# Substitutions in an antibody Fv designed against HypA

The target is the hydrogenase maturation nickel metallochaperone HypA from Butyricicoccus.

Target sequence: MHEGAVCREILLIAERAAQQHGIRDITGITLAVGAQSCVNPAQLQFFFEIAKQGTQASHAVLTIEQDDTITGARQEFVRGIEGD

Starting Fv, numbered sequentially along each chain: VH: EVQLQESGPSLVKPSQTLSLTCSVTGDSVTSDARSWIRKFPGNKLEYMGYITSLGLTDYHPSLKSRISITRDTSKNQYYLQLNSVTTEDTATYYCASASLDVWGAGTTVTVSS VL: DIVLTQSPATLSVTPGDSVSLSCRASQSVGGDLHWYQQKSHESPRLLIKYASELESGIPSRFSGSGSGTDFTLSINSVETEDFGMYFCQQLFDLPFTFGGGTKLEIK

A model of the two together, with the target as the first chain:
Amino acid sequence: MHEGAVCREILLIAERAAQQHGIRDITGITLAVGAQSCVNPAQLQFFFEIAKQGTQASHAVLTIEQDDTITGARQEFVRGIEGD
Amino acid sequence: EVQLQESGPSLVKPSQTLSLTCSVTGDSVTSDARSWIRKFPGNKLEYMGYITSLGLTDYHPSLKSRISITRDTSKNQYYLQLNSVTTEDTATYYCASASLDVWGAGTTVTVSS
Amino acid sequence: DIVLTQSPATLSVTPGDSVSLSCRASQSVGGDLHWYQQKSHESPRLLIKYASELESGIPSRFSGSGSGTDFTLSINSVETEDFGMYFCQQLFDLPFTFGGGTKLEIK
């Protein structure tokens, strides 16, 4: 698992959702991670804080939530975004 | 404009703990992840570790057993603690933003008897 | 650890020359390769981020290229203020690492 790649995907998904809902400034992104995820929360948070700079998410806080009901191969999902 | 400034002792004896402070002005210490980097004699740079906006830390594997990065939001500062120093820890220490676009001026620490 | 090898170690040039500095990674870092300048008694200064993006306030004579393992910093028409150390750095994976540097000096 490479946390930088996960962050770039998170930002892409969040920006698409923001466009669909008329959000110009993303202030929050929630990521759900399953029990089988190899994601390191500190590394993911750090990479996100770098990658968000210069984007619509530059003021966003990434919240990582554990969700043990996630099954299957994909273990990381953007659950939602917040913003103006 | 964000500014970072290191402070702490310039001389530390072997086996002691090196403690440094980074004072942040122009921004909250929690608005960005904050890093510590050091430059050894001979111009070798080493990324030591970070503390995120939410207080999560990670460290260079070779330092993990003796390093701690913490912060105090009321003072708008973050800290480096490096235990059990040796002469090999002699370096200029920098605090920096997560993307390494903003650096402090650096503080030189000599570890010597 | 991802090793970044910079070459040459020293590059001696006359102002006005155009130069290229090389950084080679021991494994792919995608585009997470960044370039810094450090002059004597100064902190490092970010020049290029993500291999090719010029940092705000950096003169346009600086440019970067490459992806994966092979990266280049180019300086078109070197000026006297450009002499100093140049480091590449990867933010792809921990531990984040720097190259050993290239010294750009006056011939």
């Amino acid at each position: 698992m490479h946390e930088g790649a996960v962050c770039r995907e998170i930002l892409l998904i969040a920006e698409r959702a923001a466009q669909q809902h008329g959000i110009r400034d993303i202030t929050g992104i929630t990521l759900a991670v399953g029990a089988q995820s190899c994601v390191n929360p500190a590394q993911l948070q750090f990479f996100f804080e770098i990658a968000k700079q210069g984007t619509q998410a530059s003021h966003a806080v990434l919240t990582i939530e554990q969700d043990d009901t996630i099954t299957g191969a994909r273990q990381e999902f953007v659950r939602g975004i917040e913003g103006d | 404009e964000v500014q970072l400034q290191e402070s702490g002792p310039s001389l530390v004896k072997p086996s002691q703990t090196l403690s440094l402070t980074c004072s942040v002005t122009g921004d909250s210490v929690t608005s960005d992840a904050r890093s510590w980097i050091r430059k050894f004699p001979g111009n070798k740079l080493e990324y030591m570790g970070y503390i995120t906006s939410l207080g999560l830390t990670d460290y260079h594997p070779s330092l993990k057993s003796r390093i701690s990065i913490t912060r105090d939001t009321s003072k708008n500062q973050y800290y480096l603690q490096l235990n059990s120093v040796t002469t090999e820890d002699t370096a200029t220490y920098y605090c920096a933003s997560a993307s390494l676009d903003v650096w402090g001026a650096g503080t030189t620490v000599t570890v010597s008897s | 650890d991802i090793v970044l090898t910079q070459s040459p170690a020293t590059l001696s040039v006359t102002p006005g020359d155009s130069v290229s500095l090389s950084c080679r990674a021991s494994q792919s870092v995608g585009g997470d390769l960044h370039w810094y300048q450090q002059k004597s008694h100064e902190s490092p200064r970010l020049l290029i981020k993500y291999a090719s993006e010029l940092e705000s306030g950096i003169p346009s004579r600086f440019s970067g290229s490459g992806s994966g393992t092979d990266f280049t910093l180019s300086i078109n028409s070197v000026e006297t203020e450009d002499f100093g150390m140049y480091f590449c750095q990867q933010l792809f994976d921990l531990p984040f690492t720097f190259g050993g540097g290239t010294k750009l000096e006056i011939k």

Every structure and effect on binding here is a prediction model's presumably reasonable guess, and none has been measured.

## Step 1: L:L94P/L:F96L

The predicted call on L:L94P/L:F96L is that it enhances binding over the starting design. (H: and L: mark the binder's heavy and light chains; residues without a prefix are the target's.)

Both positions are in CDR-L3. L:Leu94 rests against Gln43, whereas proline also reaches Phe47, and the smaller L:Leu96 keeps the old ring's contacts with Phe46 and Phe47. Nearby, framework H:Tyr47 meets Phe46, while H:Tyr50 loses its hydrogen bonds to the target backbone. Proline may steady the loop against these aromatics, though either substitution could be responsible. The pair is carried forward in the reference, meaning the best design so far.

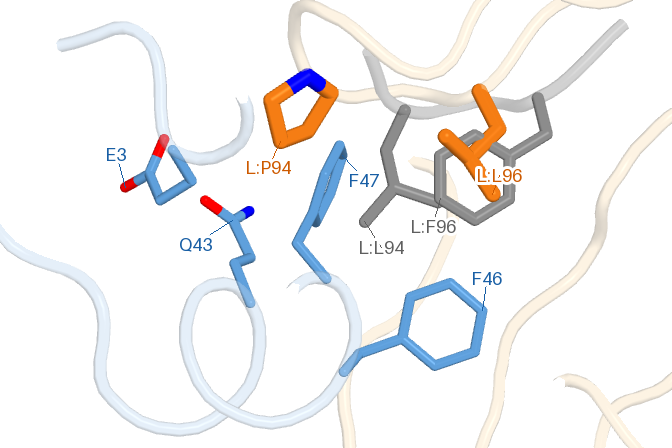
L:L94P and L:F96L beside Glu3, Gln43, Phe46 and Phe47, with old side chains gray, new ones orange and target residues blue. Here and below, any dashes link polar atoms that lie close in one sampled model; the text follows the consensus of the predictions, so the two can differ.

## Step 2: H:A33P/L:L91F

The H:A33P/L:L91F variant is predicted to lose affinity, so the reference stays.

In CDR-H1, H:Ala33 touches Phe46 and hydrogen-bonds to Glu49 through its backbone. Proline lies against both residues but, having no amide hydrogen, gives up that bond. In CDR-L3, L:Phe91 meets the same Phe47 and Ile50 as leucine, so its bulk finds no new partner. The H:Tyr47 contact with Phe46 and a bond from L:Tyr50 to the Ala51 backbone also disappear, suggesting a disturbed fit beyond the substituted sites.

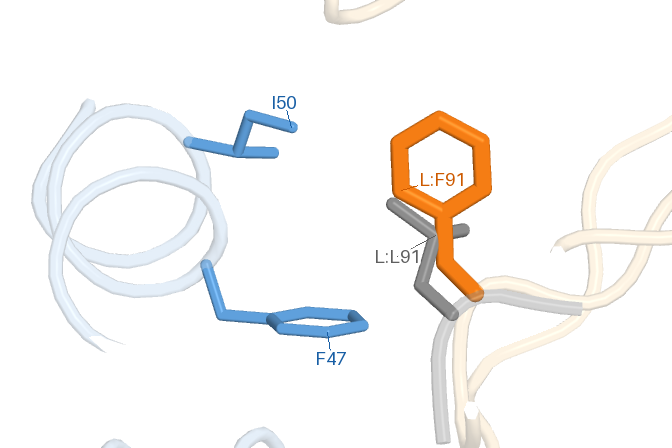
L:L91F with target Phe47 and Ile50.

## Step 3: H:Y50L/L:F92T

It seems that H:Y50L/L:F92T, placed in the reference, is highly unfavorable to predicted binding, and it is dropped.

In the reference, H:Tyr50 of CDR-H2 leans on Phe46, while L:Phe92 of CDR-L3 covers His2 and shares a backbone hydrogen bond with Gly4. The variant cannot be placed reliably on the target, so its contacts are unknown. Removing both rings plausibly takes away too much packing surface.

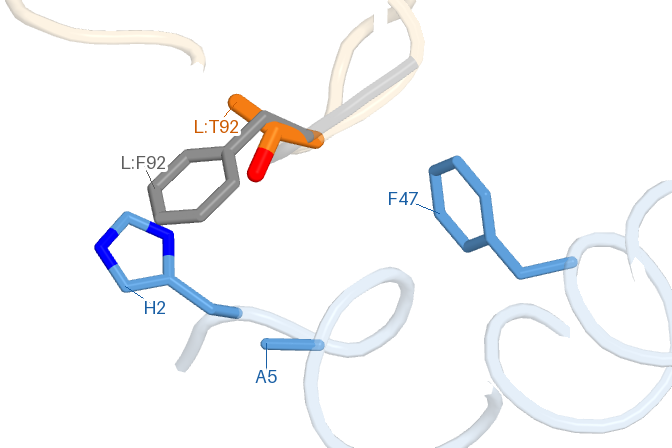
L:F92T with target His2, Ala5 and Phe47.

## Step 4: H:Y50E/H:L56V

Against the target, the H:Y50E/H:L56V variant is computed to perform far worse than the reference.

Again there is no trustworthy binding geometry. Glutamate would put a charge where H:Tyr50 meets the nonpolar ring of Phe46, and valine would shorten the CDR-H2 side chain lying over Pro41 and Ala42. Either could be costly, and neither is kept.

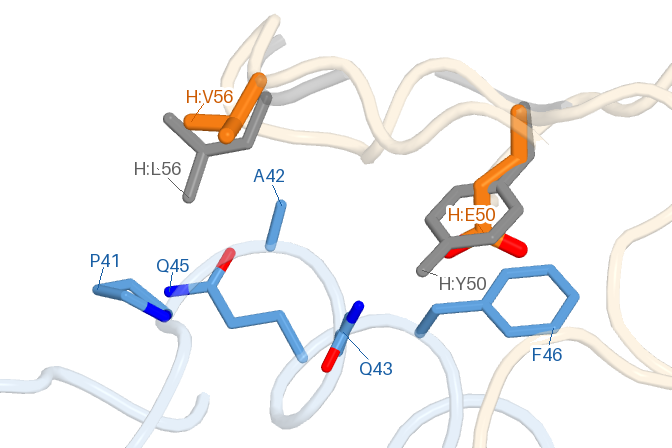
H:Y50E and H:L56V laid onto the reference pose, near Pro41, Ala42, Gln43, Gln45 and Phe46.

## Step 5: L:F92L/L:P94L

Taken as a pair, L:F92L/L:P94L appears to strongly disfavor modelled binding, and the reference is unchanged.

L:Leu92 still touches His2, but the backbone bond to Gly4 is gone. L:Leu94, a return to the starting residue, keeps proline's contacts with Gln43 and Phe47, while CDR-H3 loses packing against Ile50 and Gln53. Since the substituted side chains keep their partners, the cost may lie in the shape of CDR-L3 once proline no longer restrains it.

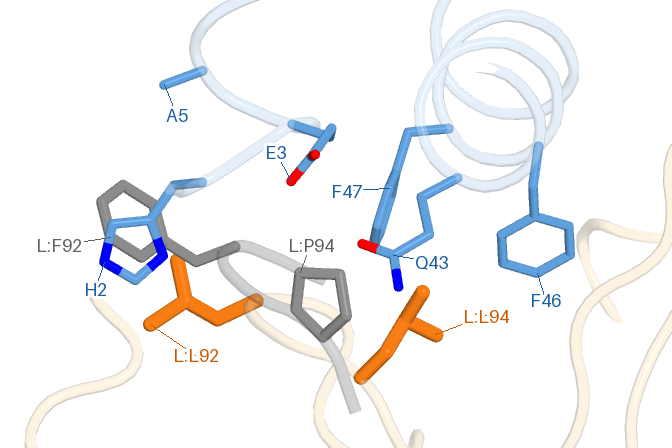
L:F92L and L:P94L with target His2, Glu3, Ala5, Gln43, Phe46 and Phe47.

## Step 6: H:Y50F/L:D93E

For H:Y50F/L:D93E, the predicted call is enhanced binding, and this becomes the reference.

H:Phe50 keeps the ring on Phe46 and, without the hydroxyl, also settles against Ala42 and Gln43. In CDR-L3, L:Glu93 preserves aspartate's hydrogen bond and packing with His2, but its charge no longer sits close to Glu3. H:Asp58 also gains a bond to Asn40, although some packing on Pro41, Ile50 and Gln53 is lost. A snugger ring and reduced repulsion are both reasonable explanations.

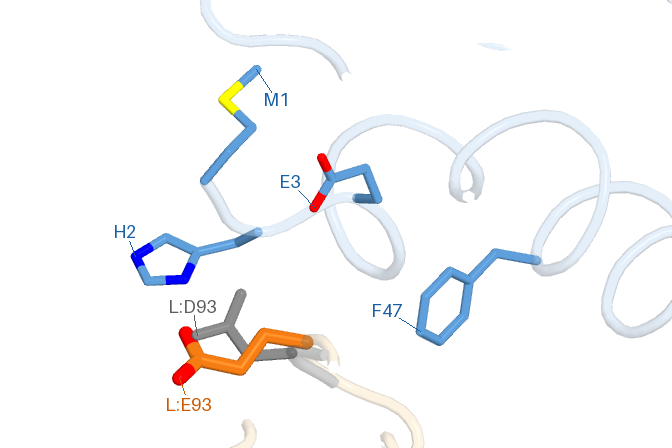
L:D93E with target Met1, His2, Glu3 and Phe47.

## Step 7: H:D58T/L:L96K

The H:D58T/L:L96K variant loses a great deal of predicted affinity and is discarded.

No dependable complex emerges, leaving only the old contacts to reason from. H:Asp58 in CDR-H2 hydrogen-bonds to Asn40 and Gln43, an arrangement threonine may not reproduce. Lysine in place of L:Leu96 would bring a charge against Phe46 and Phe47, where shedding its water is probably expensive.

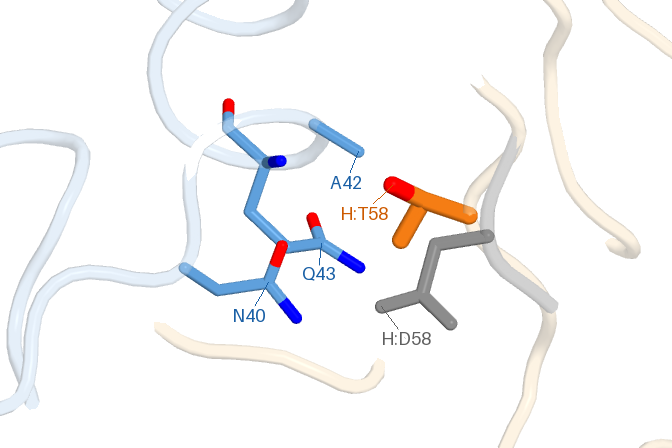
H:D58T laid onto the reference pose, near Asn40, Ala42 and Gln43.

## Step 8: H:L54A/H:L56Y

Placed in the reference, H:L54A/H:L56Y seems unfavorable to computed binding, so both CDR-H2 leucines stay.

H:Leu54 only grazes Gln45, Glu49 and Leu62, and alanine has no consistent contact at all. H:Tyr56 keeps Ala42 but misses Gln45, which leucine reaches here. The neighboring H:Ser53 loses its backbone bond to Glu49 as well. The leucines may help seat the loop despite their modest contacts.

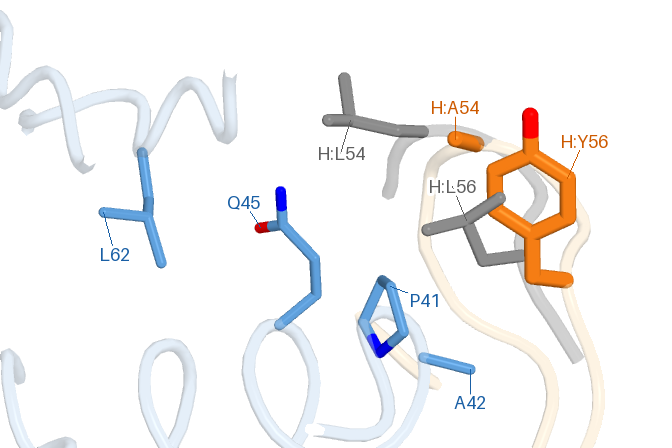
H:L54A and H:L56Y with target Pro41, Ala42, Gln45 and Leu62.

## Step 9: H:F50Y/H:D58P

Against HypA, the H:F50Y/H:D58P variant is expected to perform far worse than the reference, and it is set aside.

The restored H:Tyr50 stays on Phe46 and hydrogen-bonds to Gln43, but no longer nestles against Ala42 and Gln43. H:Pro58 touches those residues, yet cannot make aspartate's bonds to Asn40 and Gln43. Because earlier references tolerate the tyrosine, losing the aspartate or constraining the backbone with proline looks like the larger problem.

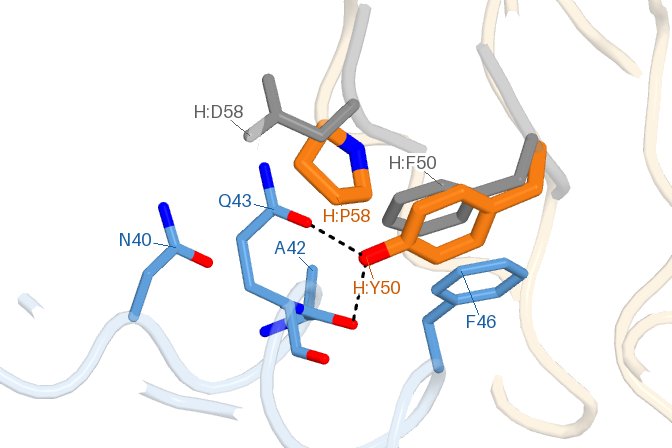
H:F50Y and H:D58P with target Asn40, Ala42, Gln43 and Phe46.

## Step 10: H:S53T/L:L91V

Taken together, H:S53T/L:L91V appears binding-neutral in the prediction, and the reference is retained.

H:Ser53 in CDR-H2 bonds to Glu49 through backbone and side chain, whereas threonine merely brushes it. The H:Ala33 bond to Glu49 goes too. L:Val91 trades leucine's packing on Ile50 for glancing contact with Gly4 and Phe47. These losses do not explain an unchanged outcome, and they caution against treating the Glu49 bonds as essential.

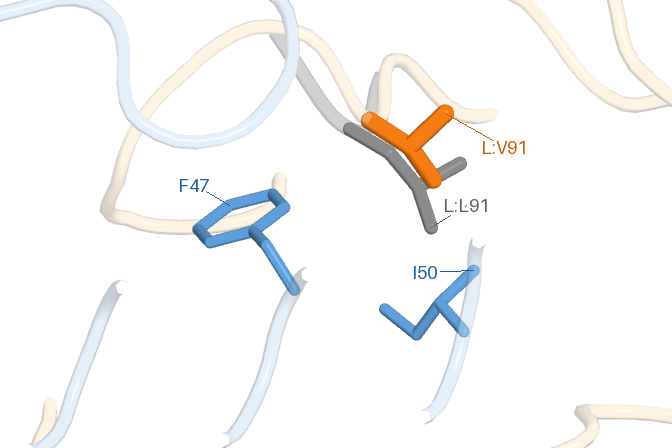
L:L91V with target Phe47 and Ile50.

## Step 11: L:L91K/L:F92L

The predicted call on L:L91K/L:F92L is that it enhances binding, and both substitutions join the reference.

L:Lys91 only skims Gly4, Phe47 and Ile50, where leucine rests on Ile50. L:Leu92 keeps phenylalanine's contacts with His2 and Ala5 and its backbone bond to Gly4, and adds a backbone bond to Glu3. Closer pairing with the target's N-terminus may outweigh packing lost elsewhere on Arg8, Phe46 and Ala51.

The same L:F92L is part of the large predicted loss in step 5. Its effect may depend on neighbors such as L:Pro94, or the accompanying substitutions may drive both outcomes.

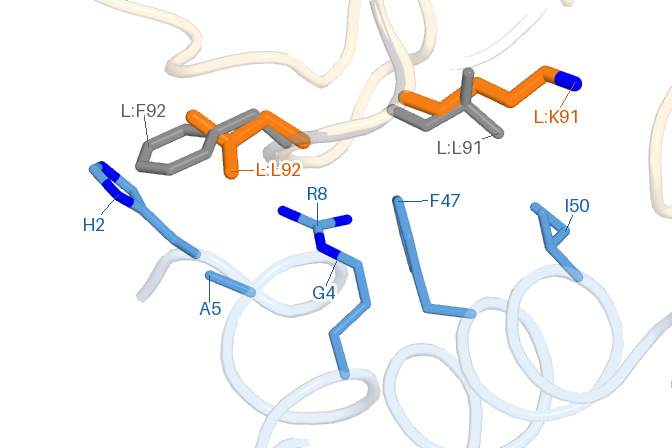
L:L91K and L:F92L with target His2, Gly4, Ala5, Arg8, Phe47 and Ile50.

## Step 12: H:A33D/H:S53A

The H:A33D/H:S53A variant is modelled as losing much of its affinity and is not kept.

Its position on the target is too uncertain to read contacts from. H:Ala33 sits against Phe46 and Glu49, so aspartate would face a nonpolar ring and a like charge, with H:Asp32 already close by. H:S53A removes a hydroxyl that bonds to Glu49. Since step 10 tolerates losing that bond, the added charge is the likelier cause.

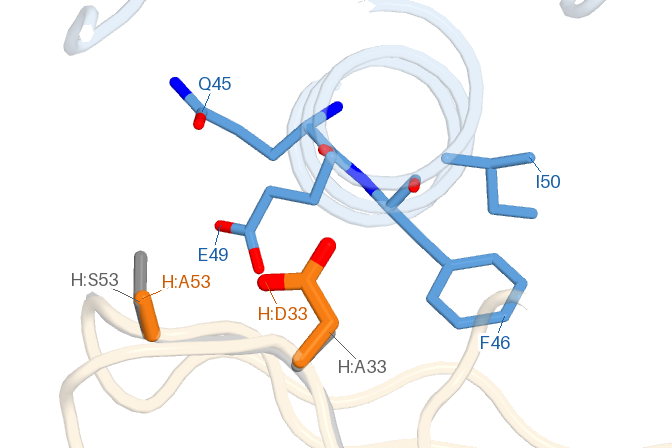
H:A33D and H:S53A laid onto the reference pose, near Gln45, Phe46, Glu49 and Ile50.

## Step 13: H:L56F/H:S99E

It seems that H:L56F/H:S99E is unfavorable to predicted binding, so the reference holds.

H:Phe56 contacts Ala42 and Gln45 instead of leucine's Pro41 and Ala42. In CDR-H3, H:Glu99 makes fuller contact with Ile50 and Gln53, which serine hardly reaches. More contact need not help: a carboxylate beside Ile50 may be poorly solvated, and the flat ring may fit less well than leucine.

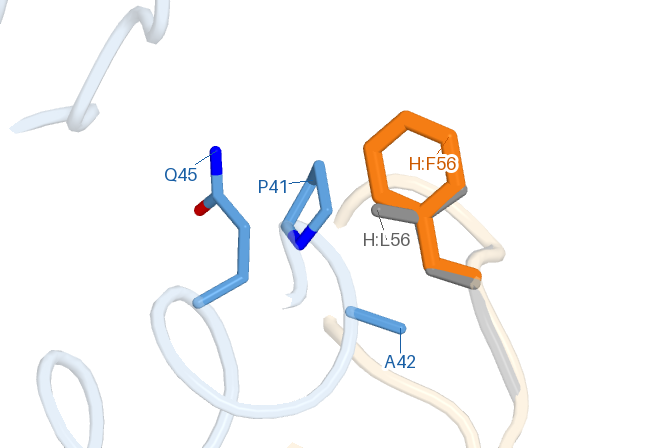
H:L56F with target Pro41, Ala42 and Gln45.

## Step 14: H:F50L/H:S99T

Against the target, the H:F50L/H:S99T variant is predicted to perform far worse than the reference and is dropped.

No convincing binding mode is found. H:Ser99 has only faint contact with Ile50 and Gln53, while H:Phe50 lies across Ala42, Gln43 and Phe46. As in steps 3 and 4, removing this ring coincides with an unresolved complex. The second substitution differs each time, which points to the ring as the important feature.

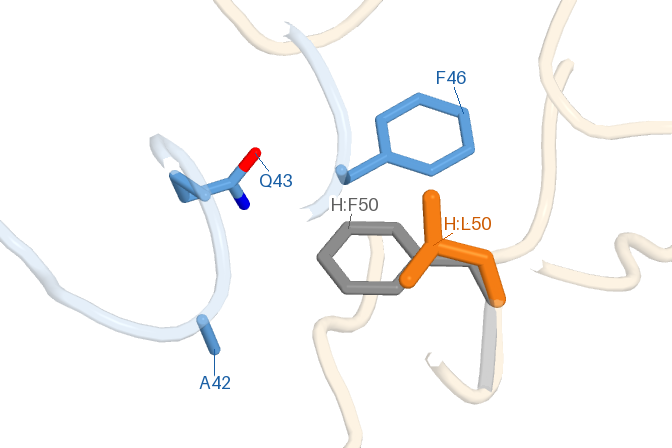
H:F50L laid onto the reference pose, near Ala42, Gln43 and Phe46.

## Step 15: H:L56F/L:L96V

As a pair, H:L56F/L:L96V appears to strongly disfavor computed binding, and it is not adopted.

H:Phe56 keeps Ala42 and loses Pro41. L:Val96 scarcely reaches Phe46 and Phe47, which leucine contacts well, and the L:Leu92 backbone bond to Glu3 disappears. The drop is larger than with H:L56F in step 13, suggesting that valine is too short for this hydrophobic patch.

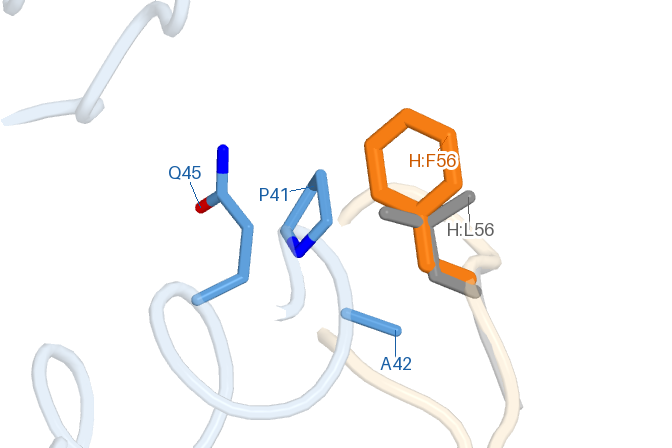
H:L56F beside Pro41, Ala42 and Gln45 of the target.

## Step 16: H:T57V/L:P94T

For H:T57V/L:P94T, the predicted call is reduced binding, and the reference stands.

In CDR-H2, H:Thr57 and its valine replacement both just graze Ala42. L:Thr94 keeps proline's contacts with Gln43 and Phe47 and adds a hydrogen bond to Gln43, but it loses Glu3, and H:Phe50 comes off Gln43. Together with steps 1 and 5, this fits the idea that proline holds a useful loop shape.

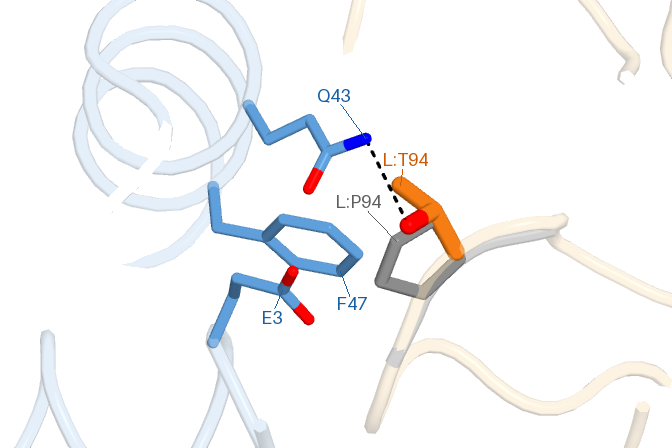
L:P94T with target Glu3, Gln43 and Phe47.

## The final design and what the predictions favor

The best design is the step 11 variant, predicted to bind far better than the start, with a confidently modelled interface. It carries H:Y50F/L:L91K/L:F92L/L:D93E/L:L94P/L:F96L.

Final sequence: VH: EVQLQESGPSLVKPSQTLSLTCSVTGDSVTSDARSWIRKFPGNKLEYMGFITSLGLTDYHPSLKSRISITRDTSKNQYYLQLNSVTTEDTATYYCASASLDVWGAGTTVTVSS VL: DIVLTQSPATLSVTPGDSVSLSCRASQSVGGDLHWYQQKSHESPRLLIKYASELESGIPSRFSGSGSGTDFTLSINSVETEDFGMYFCQQKLEPPLTFGGGTKLEIK

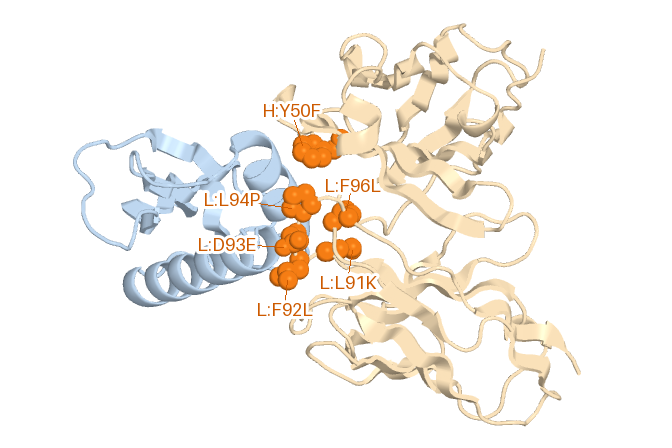
The whole final complex, with the target pale blue, the binder pale orange and side chains that differ from the start as orange spheres.

Every step changes two residues, so preferences at single positions are inferences. Above all, the predictions favor nonpolar cover for Phe46 and Phe47: an aromatic ring at H:50, preferably phenylalanine, leucine at L:96, proline at L:94 and a small, uncharged alanine at H:33.

Around that patch, they favor H:Asp58 for hydrogen bonds to Asn40 and Gln43, and H:Leu56 over Pro41 and Ala42. At the target's N-terminus, they favor backbone pairing from L:Leu92, alongside L:Lys91, with L:Glu93 bonding to His2. L:Asp32 forms a salt bridge with Arg8, though its importance is untested, and the bonds from H:Ser53 to Glu49 look less critical.

The predictions argue against removing the ring at H:50, putting charge at H:33, H:50 or L:96, shortening L:Leu96, making H:56 aromatic, and replacing H:Asp58 or L:Pro94.